# A nanobody against peptide deformylase

The target is peptide deformylase from *Syntrophomonas wolfei*: MSVYQVITVPNDILRGKALPVKEINAGVLRVLDNMRDTMYAADGVGLAAPQIGIPKRMIVVDIGENLLELINPEILKQEGNQLGSEGCLSVPGIVGRVNRAKKVLVKGLDRNGQELNFAAVDLLAKVLQHEIDHLEGILFIDKAIETRIEKL

The starting nanobody, numbered sequentially along its chain: EVQLVESGGGLVQPGRSLTLSCAASGFSISGYAMGWYRQAPGKQRELVAAIAGSRTYYADSVKGRFTISRDNAKNSIYLQMNSLRPEDTALYYCARLAGLSLRGEPDYWGQGTQVTVSS

The predicted pose of the binder on its target:
Amino acid sequence: MSVYQVITVPNDILRGKALPVKEINAGVLRVLDNMRDTMYAADGVGLAAPQIGIPKRMIVVDIGENLLELINPEILKQEGNQLGSEGCLSVPGIVGRVNRAKKVLVKGLDRNGQELNFAAVDLLAKVLQHEIDHLEGILFIDKAIETRIEKL
Amino acid sequence: EVQLVESGGGLVQPGRSLTLSCAASGFSISGYAMGWYRQAPGKQRELVAAIAGSRTYYADSVKGRFTISRDNAKNSIYLQMNSLRPEDTALYYCARLAGLSLRGEPDYWGQGTQVTVSS
């Protein structure tokens, strides 16, 4: 049991605020595994727990080298700008131009409860901001300066 | 202005190798997933390979033979094509991919570079 159906708009769970994880137990670890498997099955580089129906502050990201698992993630600092195209598994068929910070400083807990604190730039920064927004019930279409239906 | 310019195509014999290059301008590839598509005559374009950061995707038909890579300093991606077969004959396109997926929807395309594998 590992790959979930990705939840799409207009499902209200995507608009709720995710709850902090209070204890890293076997259930939380199973959710992390399910999120990883769902992300990889979709050939995605990021996924947030609300996208599989779990209203918890959990994200997974992998743009290569290693999988990042973040519990209770928080953006501590944002610098610069990058304006680019985004899409989302939860908003199928829509592409939007979104301004994101070029660099972010992020903290969170890994699956072992150890604190991670790191800087991210470019694509990783975009993905982290996108996935953390999901935990606040914010979709990229809320921030897009323009959107369009994907063609060809 | 976003531009993607492919090069490196040509006529090669089966079993030989080619390297395709795609030079991007008007944006930084470090912020996107990038991909190579191909289109054989009379067929739909198909995703051959994609790269986001160092994550890669390959179509089953090219796994083990093709390698996608990127050089952020040159703002370029590459496709190393080894053990070429006649069925690899196609117009190869560089594409910028939108979304958080290695198979995201392309939002910009190059003009394409022809690869012909024939004895």
């Amino acid at each position: 049991m590992s790959v979930y159906q990705v939840i799409t708009v207009p499902n209200d769970i995507l608009r709720g605020k995710a709850l902090p994880v209070k204890e890293i137990n076997a259930g939380v670890l199973r959710v992390l595994d399910n999120m990883r498997d769902t992300m990889y099955a979709a050939d995605g580089v990021g996924l947030a727990a609300p996208q599989i129906g779990i209203p918890k502050r959990m994200i997974v990201v992998d743009i290569g080298e290693n999988l990042l698992e973040l519990i209770n993630p928080e953006i501590l600092k944002q610098e610069g700008n990058q304006l680019g195209s985004e899409g989302c598994l939860s908003v199928p068929g829509i592409v939007g131009r979104v301004n994101r910070a070029k660099k972010v400083l992020v903290k969170g807990l890994d699956r072992n409860g150890q604190e991670l604190n790191f800087a991210a730039v470019d694509l990783l920064a975009k993905v982290l901001q996108h996935e953390i927004d999901h935990l606040e019930g914010i979709l990229f279409i809320d921030k897009a300066i323009e959107t369009r239906i994907e063609k060809l | 202005e976003v531009q993607l310019v492919e090069s490196g195509g040509g006529l090669v014999q089966p079993g030989r190798s080619l390297t395709l290059s795609c030079a991007a301008s008007g944006f930084s590839i470090s912020g996107y997933a990038m991909g190579w598509y191909r289109q054989a005559p009379g067929k739909q374009r198909e995703l051959v390979a994609a790269i986001a950061g160092s994550r890669t995707y390959y179509a089953d038909s090219v796994k083990g033979r093709f390698t996608i890579s990127r050089d952020n300093a040159k703002n370029s991606i590459y496709l190393q094509m080894n053990s070429l077969r006649p069925e690899d004959t196609a117009l190869y396109y560089c594409a910028r991919l939108a979304g958080l997926s290695l198979r995201g929807e392309p939002d910009y395309w190059g003009q394409g570079t022809q690869v012909t594998v024939s004895s």

All structures and binding effects here are computed rather than measured.

## CDR2 and the CDR3 loop

Q: Relative to the starting nanobody, is the G53I candidate predicted to bind more tightly or more loosely?

A: More loosely, so it is dropped. Glycine only grazes target I63, whereas isoleucine packs against it and forms a backbone hydrogen bond. These gains don't explain the result, though the loop may need glycine's flexibility.

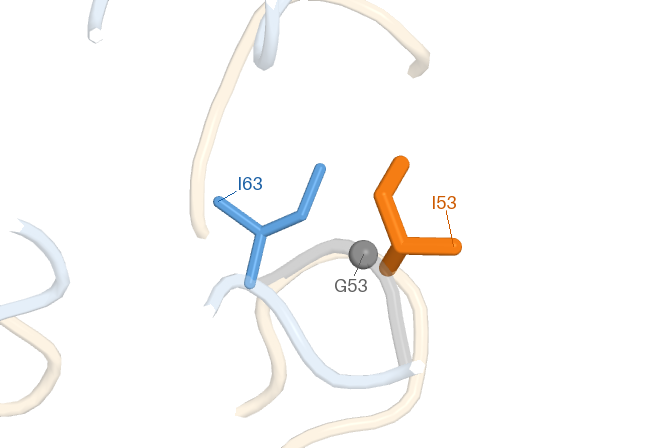
G53I beside target I63, with the old side chain gray, the new one orange and the target blue. Each close-up shows one of several predicted models, with close polar atoms joined by dashes; the text counts only contacts that most of the models share.

Q: Would S101V+P106N bind more weakly than the starting design, or more strongly?

A: More weakly, by prediction, and neither substitution is kept. Valine trades serine's hydrogen bond to the target D43 backbone for packing, while N106 gains backbone hydrogen bonds to target R148 and E150. Binder S30 also loses contacts. Either change could be responsible.

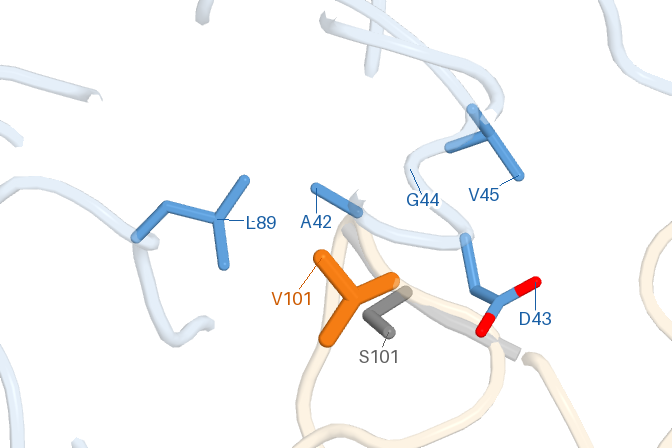
S101V among target D43, G44 and L89.

Q: Is predicted binding increased, decreased or unchanged by L100G?

A: Decreased, so the starting design stays. The backbone bond to target V45 survives, but packing against target V127 and H130 disappears and the binder shifts. Leaving that space empty is plausibly the cost.

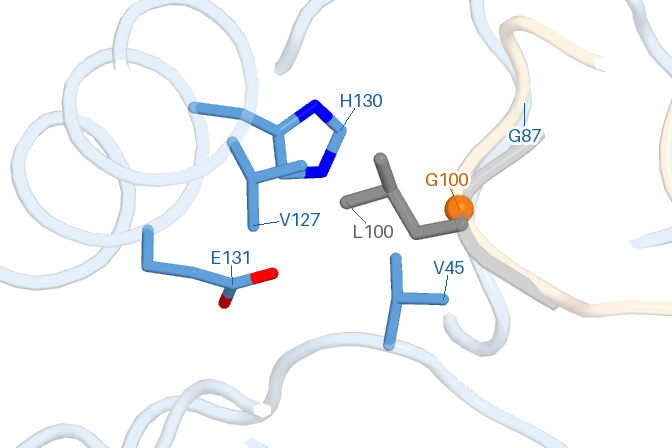
L100G near target V45, V127 and H130.

Q: Does A52L make a tighter or a looser binder in the model?

A: Tighter, and it becomes the best design so far. Alanine scarcely reaches target V45 and I63, while leucine rests against both. Covering this hydrophobic patch seems to outweigh binder S30's lost contacts with target D122 and L123.

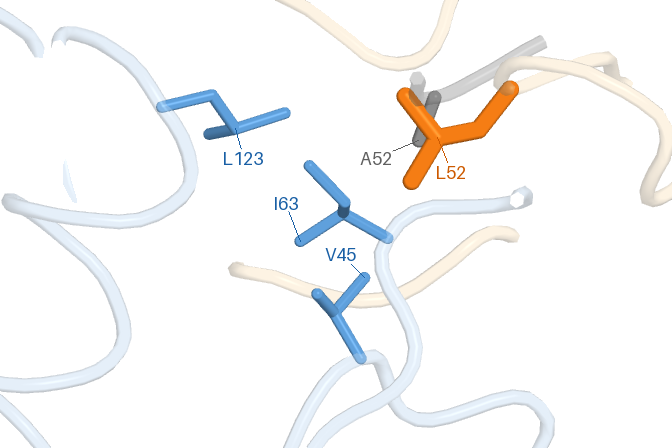
A52L beside target V45, I63 and L123.

## The arginines near target D43 and D62

Q: Would R55Y+R103Y weaken or strengthen the best design so far?

A: Weaken it greatly, the prediction says, so both arginines stay. Binder R55 hydrogen-bonds to the backbone of target G44 and D62, and binder R103 forms a salt bridge with target D43. Tyrosines lack the positive charge that probably suits this acidic area, but no reliable pose emerges to show what they do.

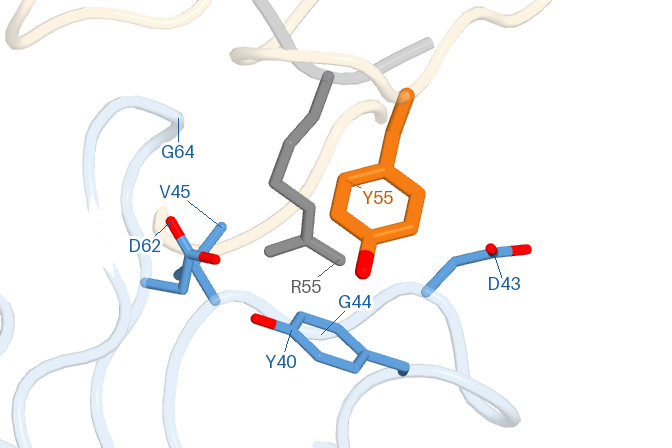
R55Y with target Y40, D43, G44 and D62.

## CDR3 along target S85 to G87

Q: How should we classify the computed effect of G99I+L100G+E105D: binding increased, decreased or unchanged?

A: Increased, and all three carry forward. Binder I99 makes backbone hydrogen bonds with target S85 and G87 and packs against target L123. G100 retains its bond to target V45, and the shorter D105 no longer holds its negative charge close to target E150. Isoleucine may compensate for the missing leucine, though no substitution can take sole credit.

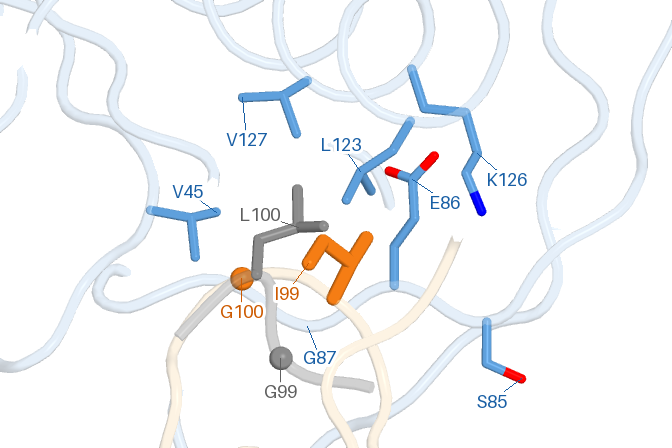
G99I and L100G among target V45, S85, G87 and L123.

Q: Relative to the best design so far, is I99A+D105P expected to be tighter or looser?

A: Slightly tighter, and the pair is kept. Alanine gives up packing on target L123 but preserves the backbone bonds, suggesting that these matter more than bulk. Proline lies against target V95 and E150 as aspartate does, without the charge. Framework Y37 also reaches target L152.

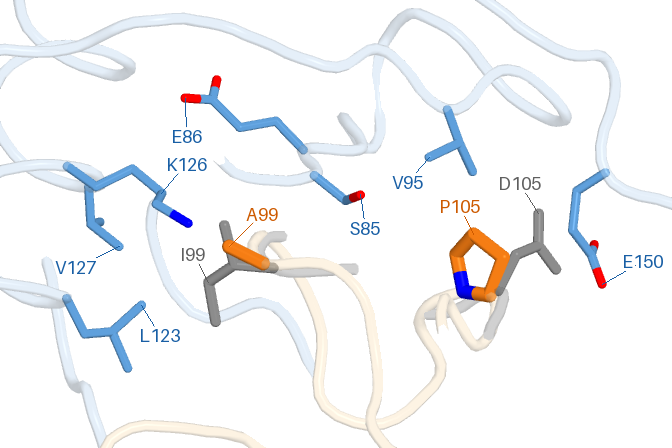
I99A and D105P with target S85, V95, L123 and E150.

Q: Would G53L+A98L bind more weakly or more strongly?

A: Far more weakly in the model, so it is discarded. L53 adds packing along target I63 to E65, but L98 loses alanine's contacts with target E86 and V95. Neighboring A99 also loses its backbone bonds. Leucine may push this stretch out of place, although position 53 could share the blame.

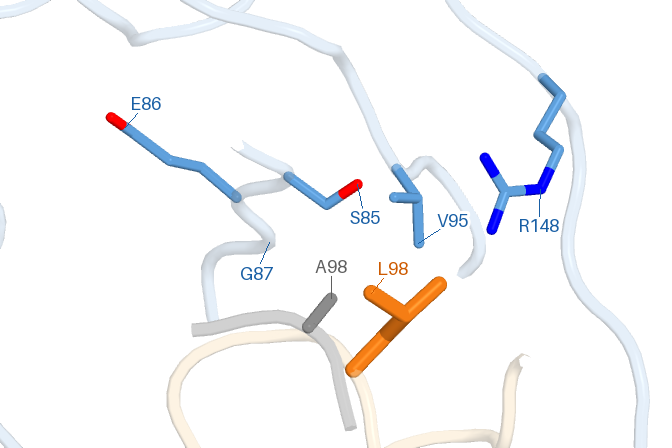
A98L near target S85, E86 and V95.

Q: Does A99F+P105D leave predicted binding increased, decreased or unchanged?

A: Decreased, so A99 and P105 remain. Phenylalanine packs widely, including against target L123, V127 and H130, but aspartate puts a negative charge near target E150, and contacts with target L152 vanish. Repulsion or crowding by the ring could each contribute.

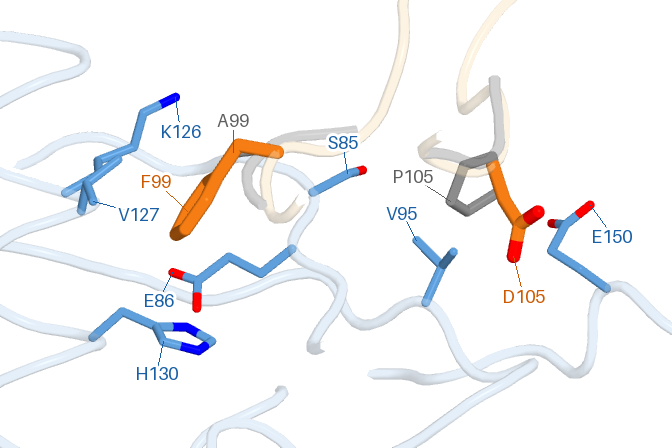
A99F and P105D with target V95, V127, H130 and E150.

## Around target D43 and V45

Q: Is A33I+G104T modelled as a tighter or a looser binder?

A: Tighter, making it the best design so far. Neither original residue has a steady target contact. Now I33 brushes target V45, and T104 brushes target G87 and V95. Such light contacts don't readily explain the gain.

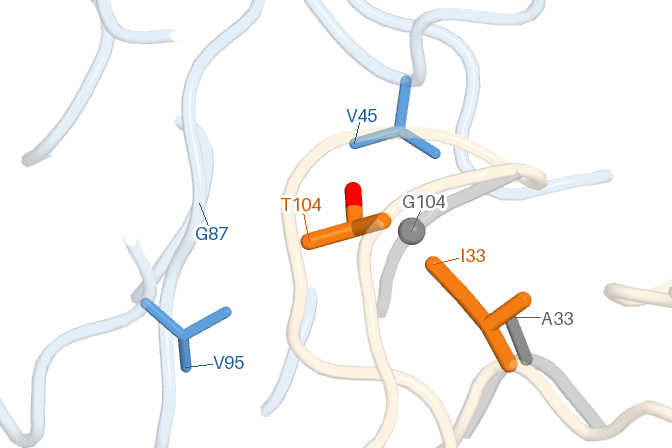
A33I and G104T near target V45, G87 and V95.

Q: Would S54T+L102Y give weaker or stronger binding?

A: Much weaker, as computed, and the candidate is set aside. T54 keeps serine's hydrogen bonds to target G64, while Y102 keeps the backbone bond to target D43 and adds packing there. The contacts leave this large drop unexplained.

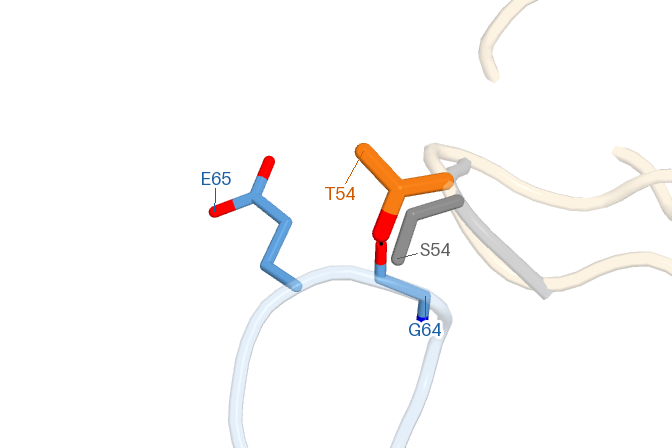
S54T beside target G64 and E65.

Q: Increased, decreased or unchanged: what is expected of binding with L102N+P106D?

A: Sharply decreased, so neither is adopted. N102 still hydrogen-bonds to target D43, but no longer backbone to backbone. D106 exchanges proline's backbone bond to target R148 for a bond to target S85, and binder A98 leaves target V95. Together these suggest a less favorable seating of CDR3.

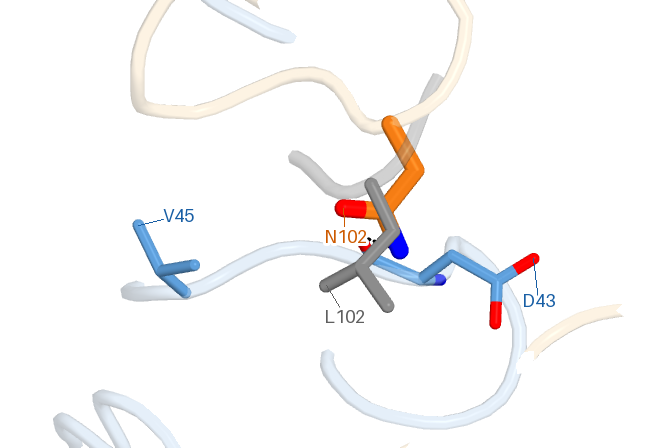
L102N beside target D43 and V45.

## The surfaces around target L123 and V95

Q: Against the best design so far, is I29V+A99L predicted to be tighter or looser?

A: Neither: it comes out about the same and is not kept. Binder position 29 has no steady target contact either way. L99 retains the backbone bonds and adds packing on target E86, L123, K126 and V127, while binder L52 loses target L123. Extra bulk again appears unnecessary.

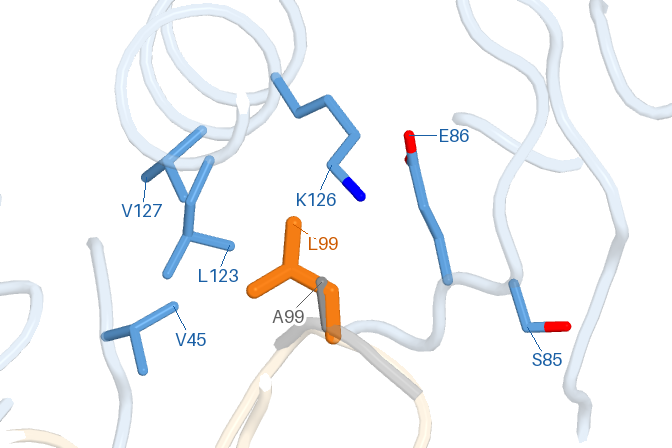
A99L among target E86, L123, K126 and V127.

Q: Would P105F weaken or strengthen binding?

A: Probably neither; predicted affinity is roughly equal, so proline stays. Phenylalanine keeps contact with target V95 and E150 and extends to target G93 and L152. This surface seems to accept a larger uncharged residue without rewarding it.

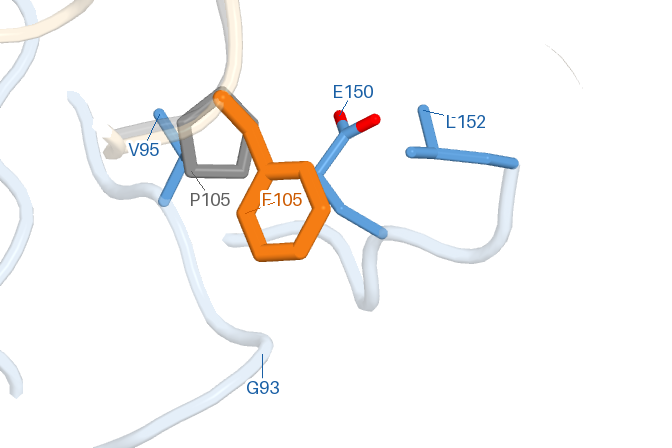
P105F with target G93, V95, E150 and L152.

Q: Is computed binding increased, decreased or unchanged by L52I+S101V+T104L?

A: Decreased, and none carries forward. Like leucine, I52 rests on target I63 and L123. V101 packs against target D43 and L89, and L104 against target G87, but binder D107 loses packing on target S85. Both candidates containing S101V fare worse, though neither isolates it.

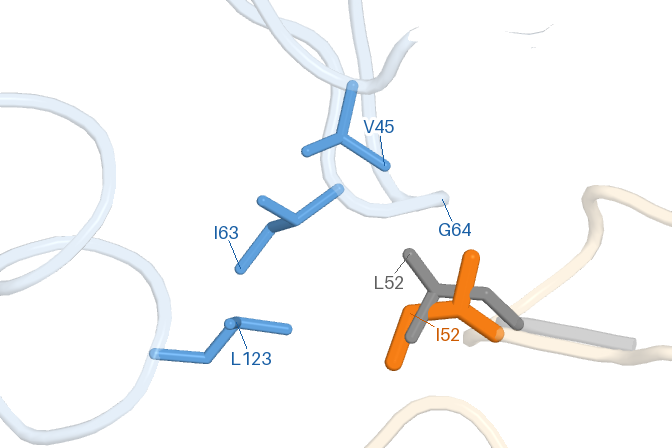
L52I near target V45, I63 and L123.

## The whole interface

The best design overall carries A33I+A52L+G99A+L100G+G104T+E105P. It has a confidently modelled interface and is predicted to bind far better than the start.

Its sequence: EVQLVESGGGLVQPGRSLTLSCAASGFSISGYIMGWYRQAPGKQRELVAAILGSRTYYADSVKGRFTISRDNAKNSIYLQMNSLRPEDTALYYCARLAAGSLRTPPDYWGQGTQVTVSS

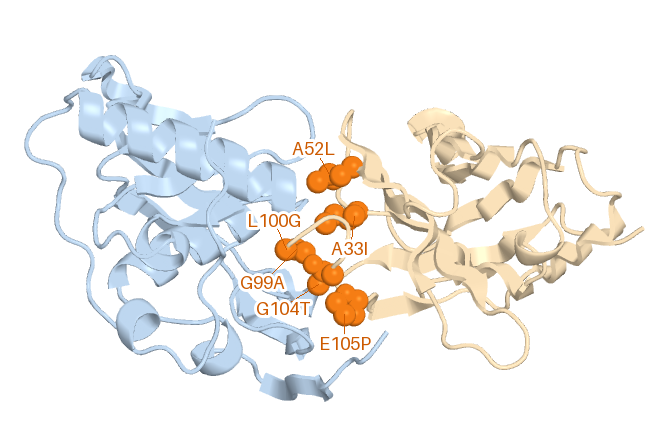
The final complex, with the target pale blue, the binder pale orange and side chains that differ from the start as orange spheres.

In CDR2, the predictions favor leucine at 52, on the hydrophobic patch around target I63. This is the only gain traced to a single substitution. They also favor retaining binder R55 and R103, tested only as a pair, near the target's acidic D62 and D43.

In CDR3, they favor backbone hydrogen bonding: binder 99 with target S85 and G87, binder 100 with target V45, and binder 102 with target D43. Small residues suffice at 98 to 100, although L100G alone is unfavorable. Uncharged proline or phenylalanine suits position 105 beside target E150, and binder I33 and T104 help as a pair.

The predictions argue against bulk at binder 53 and, less certainly because the changes come in combinations, against bulk at 98, valine at 101, and replacing L102 or P106. Added packing alone is a poor guide on this target, since several candidates gain contacts and still lose predicted affinity.